User: A tyrosine flanked by arginines sits on a helix of my target, a CobQ/CobB/MinD/ParA nucleotide binding domain-containing protein from Gammaproteobacteria. How does this 78-residue minibinder meet it?

Target: MTGKIVSVANSKGGVGKSTKAANLAIDAANKGLNVLLVDSEKSGTMLDYGNRDIENLTVINGYEKAFPKMLDVYRNSYDLIMVDTAGVNADLQGDDDNFQETLNHKILTKTDLLIIPVEPSPVAIRKTYRFIQTAENYLEAARGNMQAIIVVNKYSAQTKLSRELVRDLPTLTDIPVSKNRIRKAECVMQAEIDLLSVNEYAPNEKVALDIRLFEKEVFELLGFEEVKL

Starting binder: MSARERIEAEAEAVDDPLQSITWFIMKAIIAELQARNAREGGMSKRAILREALRRMDALERAHREFMRELRRALRARA

The predicted pose of the binder on its target:
């Protein structure tokens, strides 16, 4: 099986984006997949997960010009290549921002599954809709070789914003919207601080179930459903 | 600054009331386009979202141009 490239991307301000990538990578590695987790942001904040002692998980810095070409090589060595990308529509702030946008573009053109985390935030909603439009362009250009899925993050049924987002998204895009919404929970941040997946940190919390159900959906899209640990 | 500290700082981003106004305007544009499409057809979901974003971009450009002209006029009086 050739390794699958999965990218987690949204607009600028991706609090929670790195969490999705790390949770998927850690949980996949714990299930016996050979996983490469890639930090493609300048800040390198996900590189700390390389301090974890997980045999099947390798963490690298992908904030390099040569990285996208290496993706084809990594497909031969890993079952899952998990890429955390920076925001796509970042404001221009000089050469580093232009490099980040070029890097994101090259990564996305090689991506098999694009995971689009969205959250019910007025601040983020327009940039999220713009990224969805961008993702549709990549899907069209891929001519069926790329999949995408939207997942609602930090969901709270008590808020109008959450309910409206879930109601409205399927009317605005043909990109599938996962029914496995990830609820807002403080243990998610605590797991990140400890460099653990939510399933490792708090397996009995309701949000951990949300994440497991979404991860199962992702693994099914990738054809990994029969993997044994 | 650690990854944990950066995550916590980003989570404390200040809610901008002007962003809330943009949300309402964008929702109104989308609702109008969807209502038109229900009556007349001819637009995909993708086309509706693209047109809504185009109209929001045009509104922001017009607002910026108006503000530039207003500031120029006020400075000319000084």
């Amino acid at each position: 099986m050739t390794g699958k490239i999965v990218s987690v991307a949204n607009s600028k301000g991706g609090v929670g984006k790195s969490t999705k990538a790390a949770n998927l990578a850690i949980d996949a590695a714990n299930k016996g997949l050979n996983v490469l987790l890639v930090d493609s942001e300048k800040s390198g904040t996900m590189l700390d997960y390389g301090n974890r002692d997980i045999e099947n998980l390798t963490v690298i810095n992908g904030y390099e010009k040569a990285f996208p070409k290496m993706l084809d090589v990594y497909r031969n060595s890993y079952d899952l290549i998990m890429v955390d990308t920076a925001g796509v529509n970042a404001d221009l702030q000089g050469d580093d921002d232009n490099f980040q946008e070029t890097l994101n573009h090259k990564i996305l053109t090689k991506t098999d599954l694009l995971i689009i985390p969205v959250e019910p935030s007025p601040v983020a909603i327009r940039k999220t809709y713009r990224f969805i439009q961008t993702a549709e362009n990549y899907l069209e250009a891929a001519r069926g070789n790329m999949q995408a899925i939207i997942v609602v993050n930090k969901y709270s049924a008590q808020t109008k914003l959450s309910r409206e987002l879930v109601r409205d998204l399927p009317t605005l895009t043909d990109i599938p919207v996962s029914k496995n919404r990830i609820r807002k929970a403080e243990c998610v941040m605590q797991a990140e601080i400890d460099l653990l997946s939510v399933n490792e940190y708090a397996p009995n919390e309701k949000v951990a179930l949300d994440i497991r159900l979404f991860e199962k959906e992702v693994f099914e899209l990738l054809g990994f459903e029969e993997v044994k640990l | 600054m650690s990854a944990r500290e950066r995550i916590e700082a980003e989570a404390e981003a200040v809610d901008d009331p002007l962003q809330s106004i943009t949300w309402f305007i964008m929702k109104a544009i989308i609702a109008e386009l969807q209502a038109r499409n229900a009556r007349e057809g001819g637009m995909s979901k993708r086309a509706i979202l693209r047109e809504a974003l185009r109209r929001m971009d045009a509104l922001e450009r017009a607002h910026r141009e108006f503000m530039r002209e207003l500031r120029r006029a006020l400075r000319a009086r000084a």

Reply: Every structure and outcome here is computed, not measured. Binder helices 1 and 2 cover that tyrosine, the target's Tyr129, with Met26, Leu49 and Leu53, while salt bridges form around them. Each mutant is built on and compared with the baseline, the best design so far.

User: What does Asp15→Thr do? This helix 1 aspartate has no lasting contact with the target.

Reply: It is predicted to be neutral, so the baseline stays. Threonine finds no partner either, which probably explains the tie.

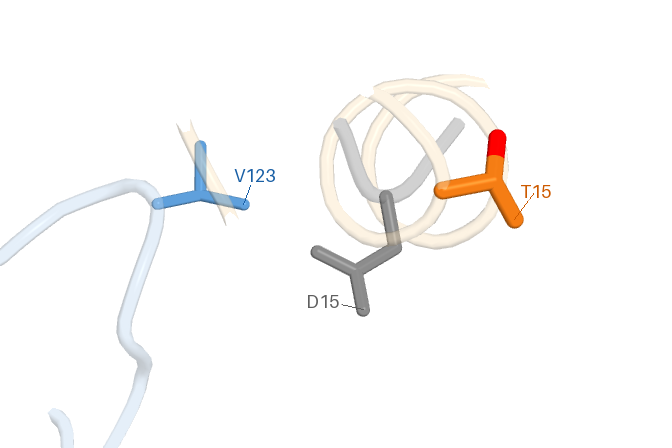
Asp15→Thr near target Val123, with the old side chain gray, the new one orange and the target's residues blue. Each close-up shows one of several predicted models, with close polar atoms joined by dashes; the discussion ignores those that don't recur across predictions.

User: And Asp16→Asn with Leu53→Pro? Asp16 makes no regular contact, while Leu53 in helix 2 rests against target Tyr129, Arg130 and Gln133.

Reply: The pair comes out far behind in the prediction, and the binder cannot be placed reliably. Proline plausibly disrupts the helix and removes central packing, though neither mutation is tested alone.

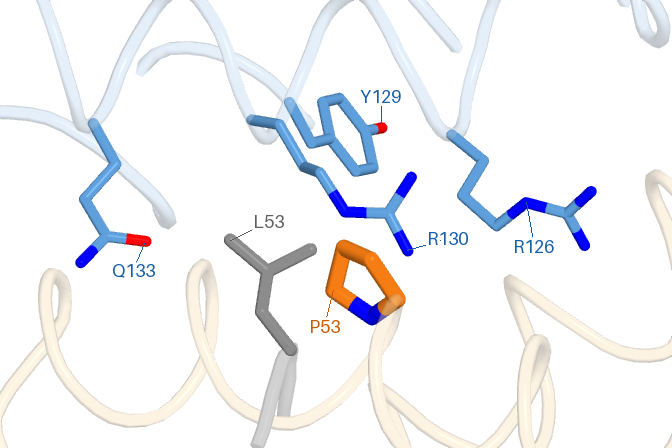
Leu53→Pro beside target Arg126, Tyr129, Arg130 and Gln133.

User: What about Lys45→Asn? This helix 2 lysine pairs with target Asp174, hydrogen-bonds to the Pro170 backbone and lies along Thr171, Leu172 and Thr173.

Reply: The calculation disfavors it. Asparagine retains only Thr171 and Leu172, apparently lacking the reach and charge for the rest.

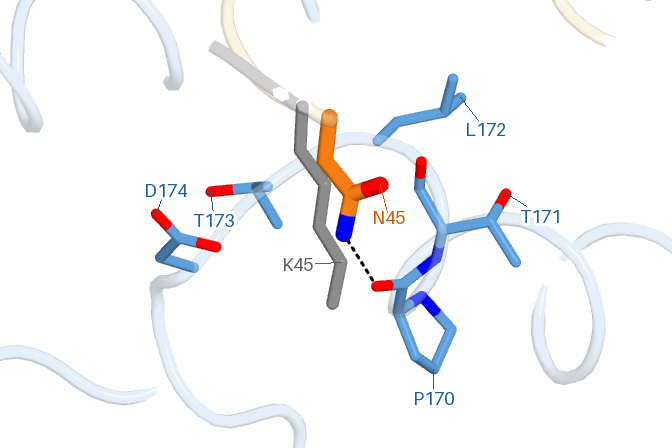
Lys45→Asn beside the target stretch from Pro170 to Asp174.

User: Ile30 in helix 1 touches target Leu172. How does Ile30→Arg fare?

Reply: It is predicted to be deleterious. No dependable arrangement emerges, so I can only infer that a charge suits this nonpolar spot poorly.

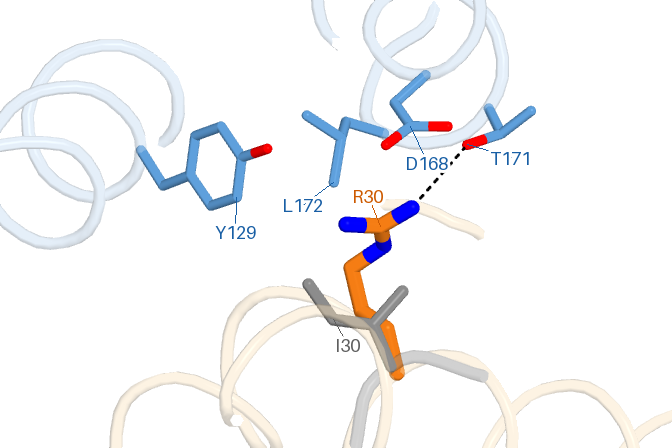
Ile30→Arg with target Tyr129, Asp168, Thr171 and Leu172.

User: Back at the binder's partnerless Asp15, what about Asp15→Arg?

Reply: This mutant comes out level in the prediction. Arginine also stays clear of the target, suggesting that charge matters little here.

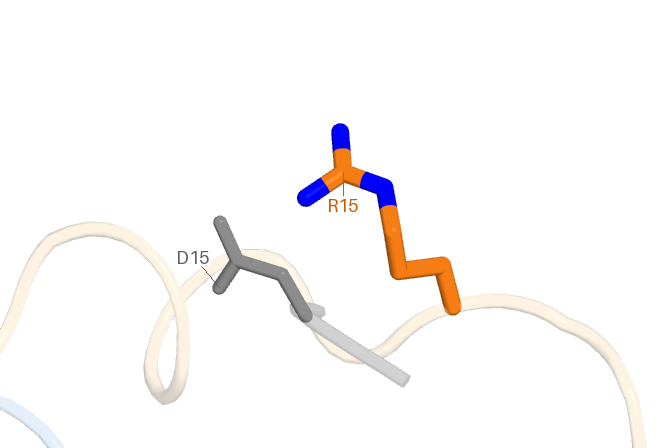
Asp15→Arg, with the old binder overlaid on the new pose and no target residue near enough to draw.

User: And Leu49→Phe, where helix 2 leans on target Tyr129?

Reply: It is strongly disfavored by the calculation, leaving the binder's placement uncertain. Both residues are hydrophobic, so the likely trouble is fitting a bigger, rigid ring.

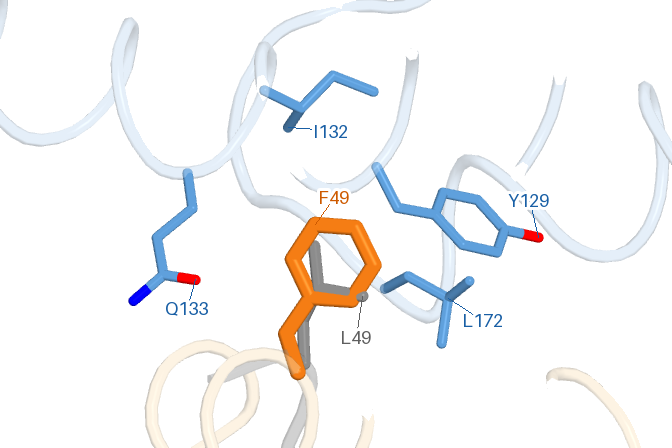
Leu49→Phe among target Tyr129, Ile132, Gln133 and Leu172.

User: Suppose Lys45→Asn comes with Glu60→Trp. The lysine reaches target Pro170 through Asp174, and Glu60 in helix 2 pairs with target Arg126.

Reply: That comes out behind in the prediction, with no trustworthy contacts to read. Both mutations remove a salt-bridging charge, but Lys45→Asn is already disfavored alone, so the tryptophan's effect is unknown.

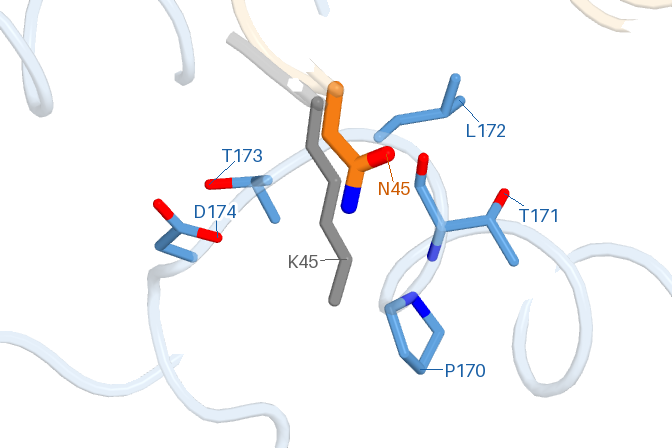
Lys45→Asn with target Pro170, Thr171, Leu172, Thr173 and Asp174.

User: What does Thr22→Leu do? This helix 1 threonine has no consistent target contact.

Reply: It is predicted to be beneficial and gives the new baseline. Leu22 settles against target Arg126, which gains a hydrogen bond from binder Gln19 and loses its packing with binder Glu60. Arginine has a nonpolar stem, and leucine probably covers it better than threonine can.

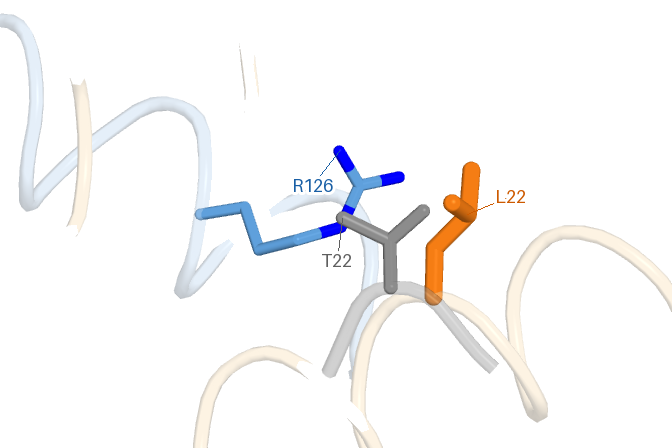
Thr22→Leu beside target Arg126.

User: And Lys27→Gly? The lysine bridges from helix 1 to target Glu164.

Reply: This mutant is disfavored by the calculation. Glycine touches nothing on the target, although binder Gln19 and Trp23 add contacts around target Pro120 to Pro122. The lost salt bridge and glycine's tendency to loosen helices may both contribute.

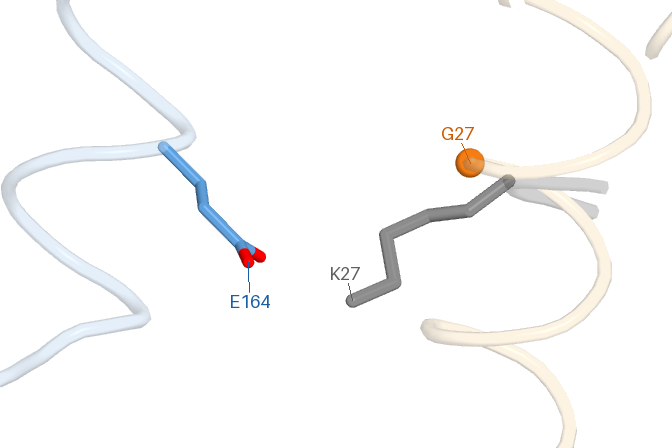
Lys27→Gly opposite target Glu164.

User: Ile7, early in helix 1, touches target Met189. What about Ile7→Val?

Reply: The prediction is neutral, and isoleucine stays. The shorter valine loses that contact, while binder Leu49 picks up target Leu172. The Met189 contact seems dispensable.

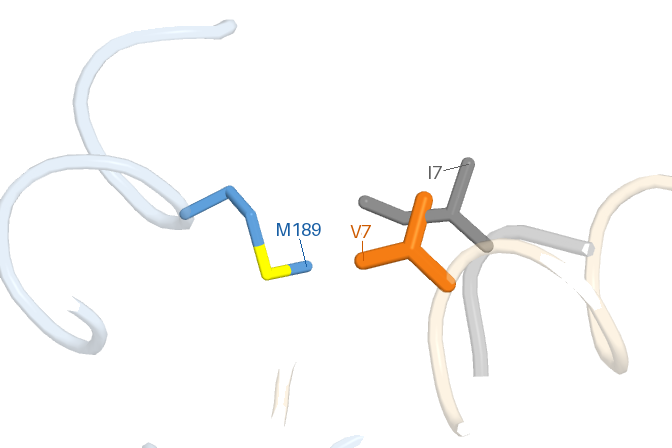
Ile7→Val near target Met189.

User: How does Ile30→Arg fare on this baseline, where isoleucine touches target Tyr129 and Leu172?

Reply: It comes out far behind in the prediction. Arginine keeps Leu172 and pairs with target Asp168, but leaves Tyr129, and binder Leu22 loses target Arg126. A new salt bridge apparently cannot repay the lost packing.

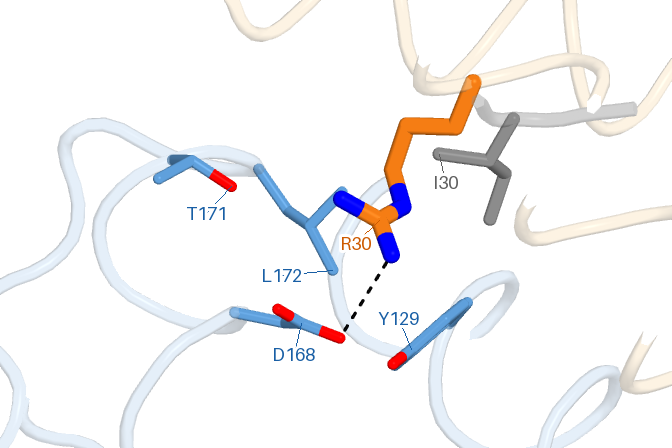
Ile30→Arg among target Tyr129, Asp168, Thr171 and Leu172.

User: What about Ser20→Trp with Trp23→Tyr in helix 1? Ser20 has no stable partner, while Trp23 touches target Pro122, Ile125, Arg126, Tyr129 and Leu161.

Reply: The calculation favors the pair, and both join the baseline. Trp20 covers Pro122 and Leu161, and Tyr23 keeps Pro122, Ile125 and Leu161. Two rings may cover this hydrophobic patch better than one, though neither mutation can be credited separately.

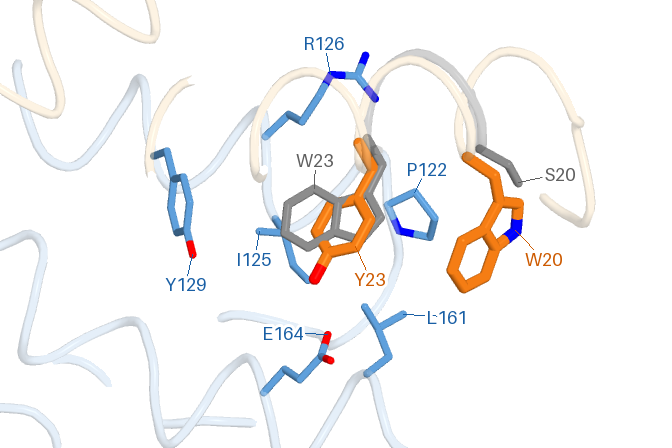
Ser20→Trp and Trp23→Tyr with target Pro122, Ile125, Arg126, Tyr129, Leu161 and Glu164.

User: And Ala58→Pro, at a helix 2 position that doesn't engage the target?

Reply: It comes out ahead in the prediction and is carried forward. Proline doesn't engage the target either. Binder Gln19 gains a backbone hydrogen bond with target Arg126, and binder Arg6 loses a salt bridge to target Glu192. Proline usually strains helices, and these contacts don't clearly explain the gain.

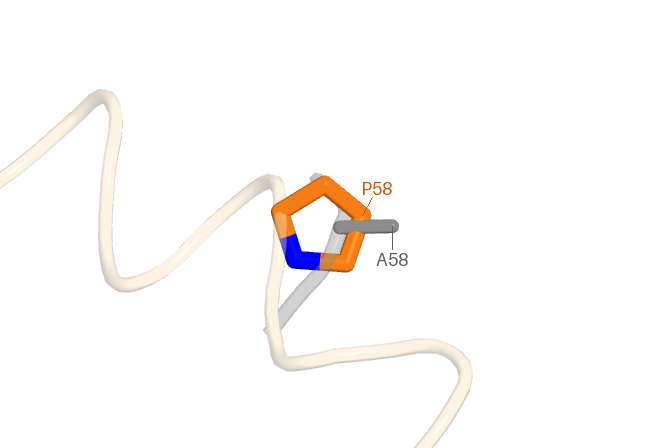
Ala58→Pro, with no target residue close enough to show.

User: What of Ile30→Leu, again against target Tyr129 and Leu172?

Reply: The calculation has no preference, so Ile30 remains. Leucine keeps both contacts. Together with the arginine mutants, this suggests that nonpolar character matters more here than branching.

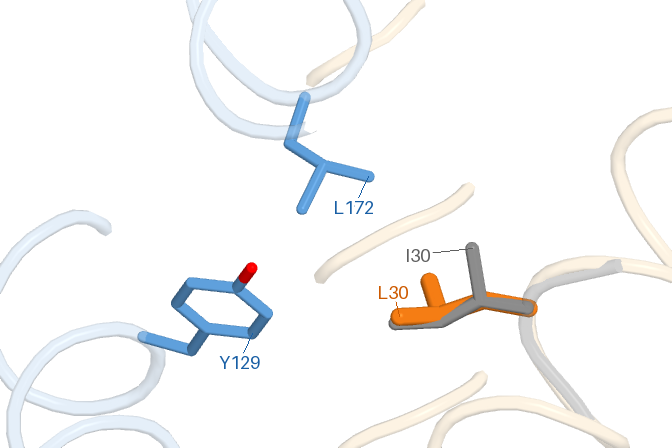
Ile30→Leu beside target Tyr129 and Leu172.

User: How about Tyr23→Phe with Leu53→Phe? Tyr23 sits on the hydrophobic patch and now hydrogen-bonds to target Glu164, while Leu53 touches target Tyr129, Arg130 and Gln133.

Reply: Together they are predicted to be neutral and are not kept. Phe23 holds the patch without the hydrogen bond, and Phe53 adds target Arg126 to leucine's contacts. Both rings seem tolerated, although opposing effects could cancel.

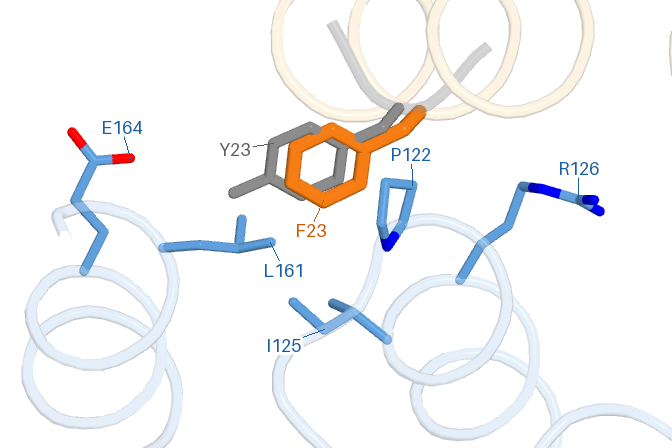
Tyr23→Phe with target Pro122, Ile125, Arg126, Leu161 and Glu164.

User: And Gln19→His with Arg50→Met? Gln19 in helix 1 touches target Val123 and hydrogen-bonds to Arg126, while Arg50 in helix 2 lies against target Gln133.

Reply: This mutant ties in the prediction, leaving the baseline unchanged. Histidine reproduces glutamine's contacts and methionine reproduces arginine's, which is probably why.

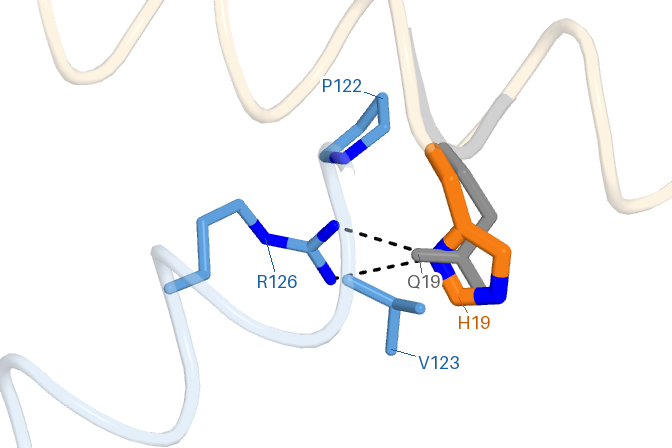
Gln19→His near target Pro122, Val123 and Arg126.

User: Which design is best overall?

Reply: The one carrying Ser20→Trp, Thr22→Leu, Trp23→Tyr and Ala58→Pro, which comes out far ahead of the start and has a confidently predicted interface.

Final binder: MSARERIEAEAEAVDDPLQWILYFIMKAIIAELQARNAREGGMSKRAILREALRRMDPLERAHREFMRELRRALRARA

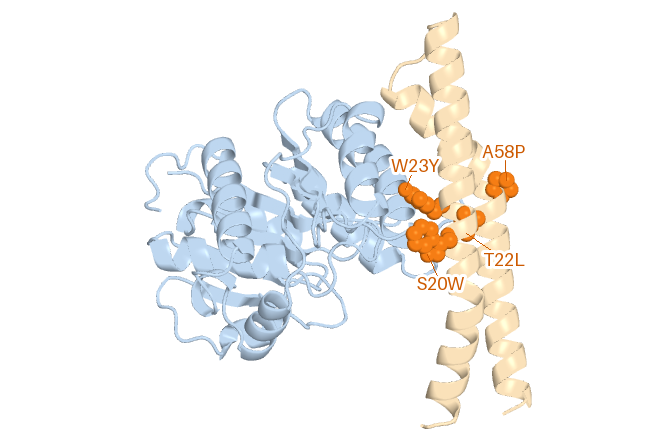
The final complex, with the target pale blue, the binder pale orange and side chains that differ from the start as orange spheres.

User: So what does this target want from a binder?

Reply: The predictions favor a hydrophobic center around target Tyr129: Met26, isoleucine or leucine at binder position 30, leucine at 49, and leucine or possibly phenylalanine at 53. They also favor aromatic rings at 20 and 23 together, over target Pro122 and Leu161, and leucine at 22 against target Arg126, with a hydrogen-bonding residue at 19.

Around that center, the modelled charges are complementary. Binder Lys27 meets target Glu164 and Asp168, and binder Lys45 meets target Asp174. Binder Arg46, Asp57, Glu60 and Arg64 form salt bridges too, but none is tested alone.

The calculation disfavors arginine at 30, phenylalanine at 49, and trading either lysine for a short, neutral residue. It probably disfavors proline at 53 as well, although it favors proline at 58, outside the interface.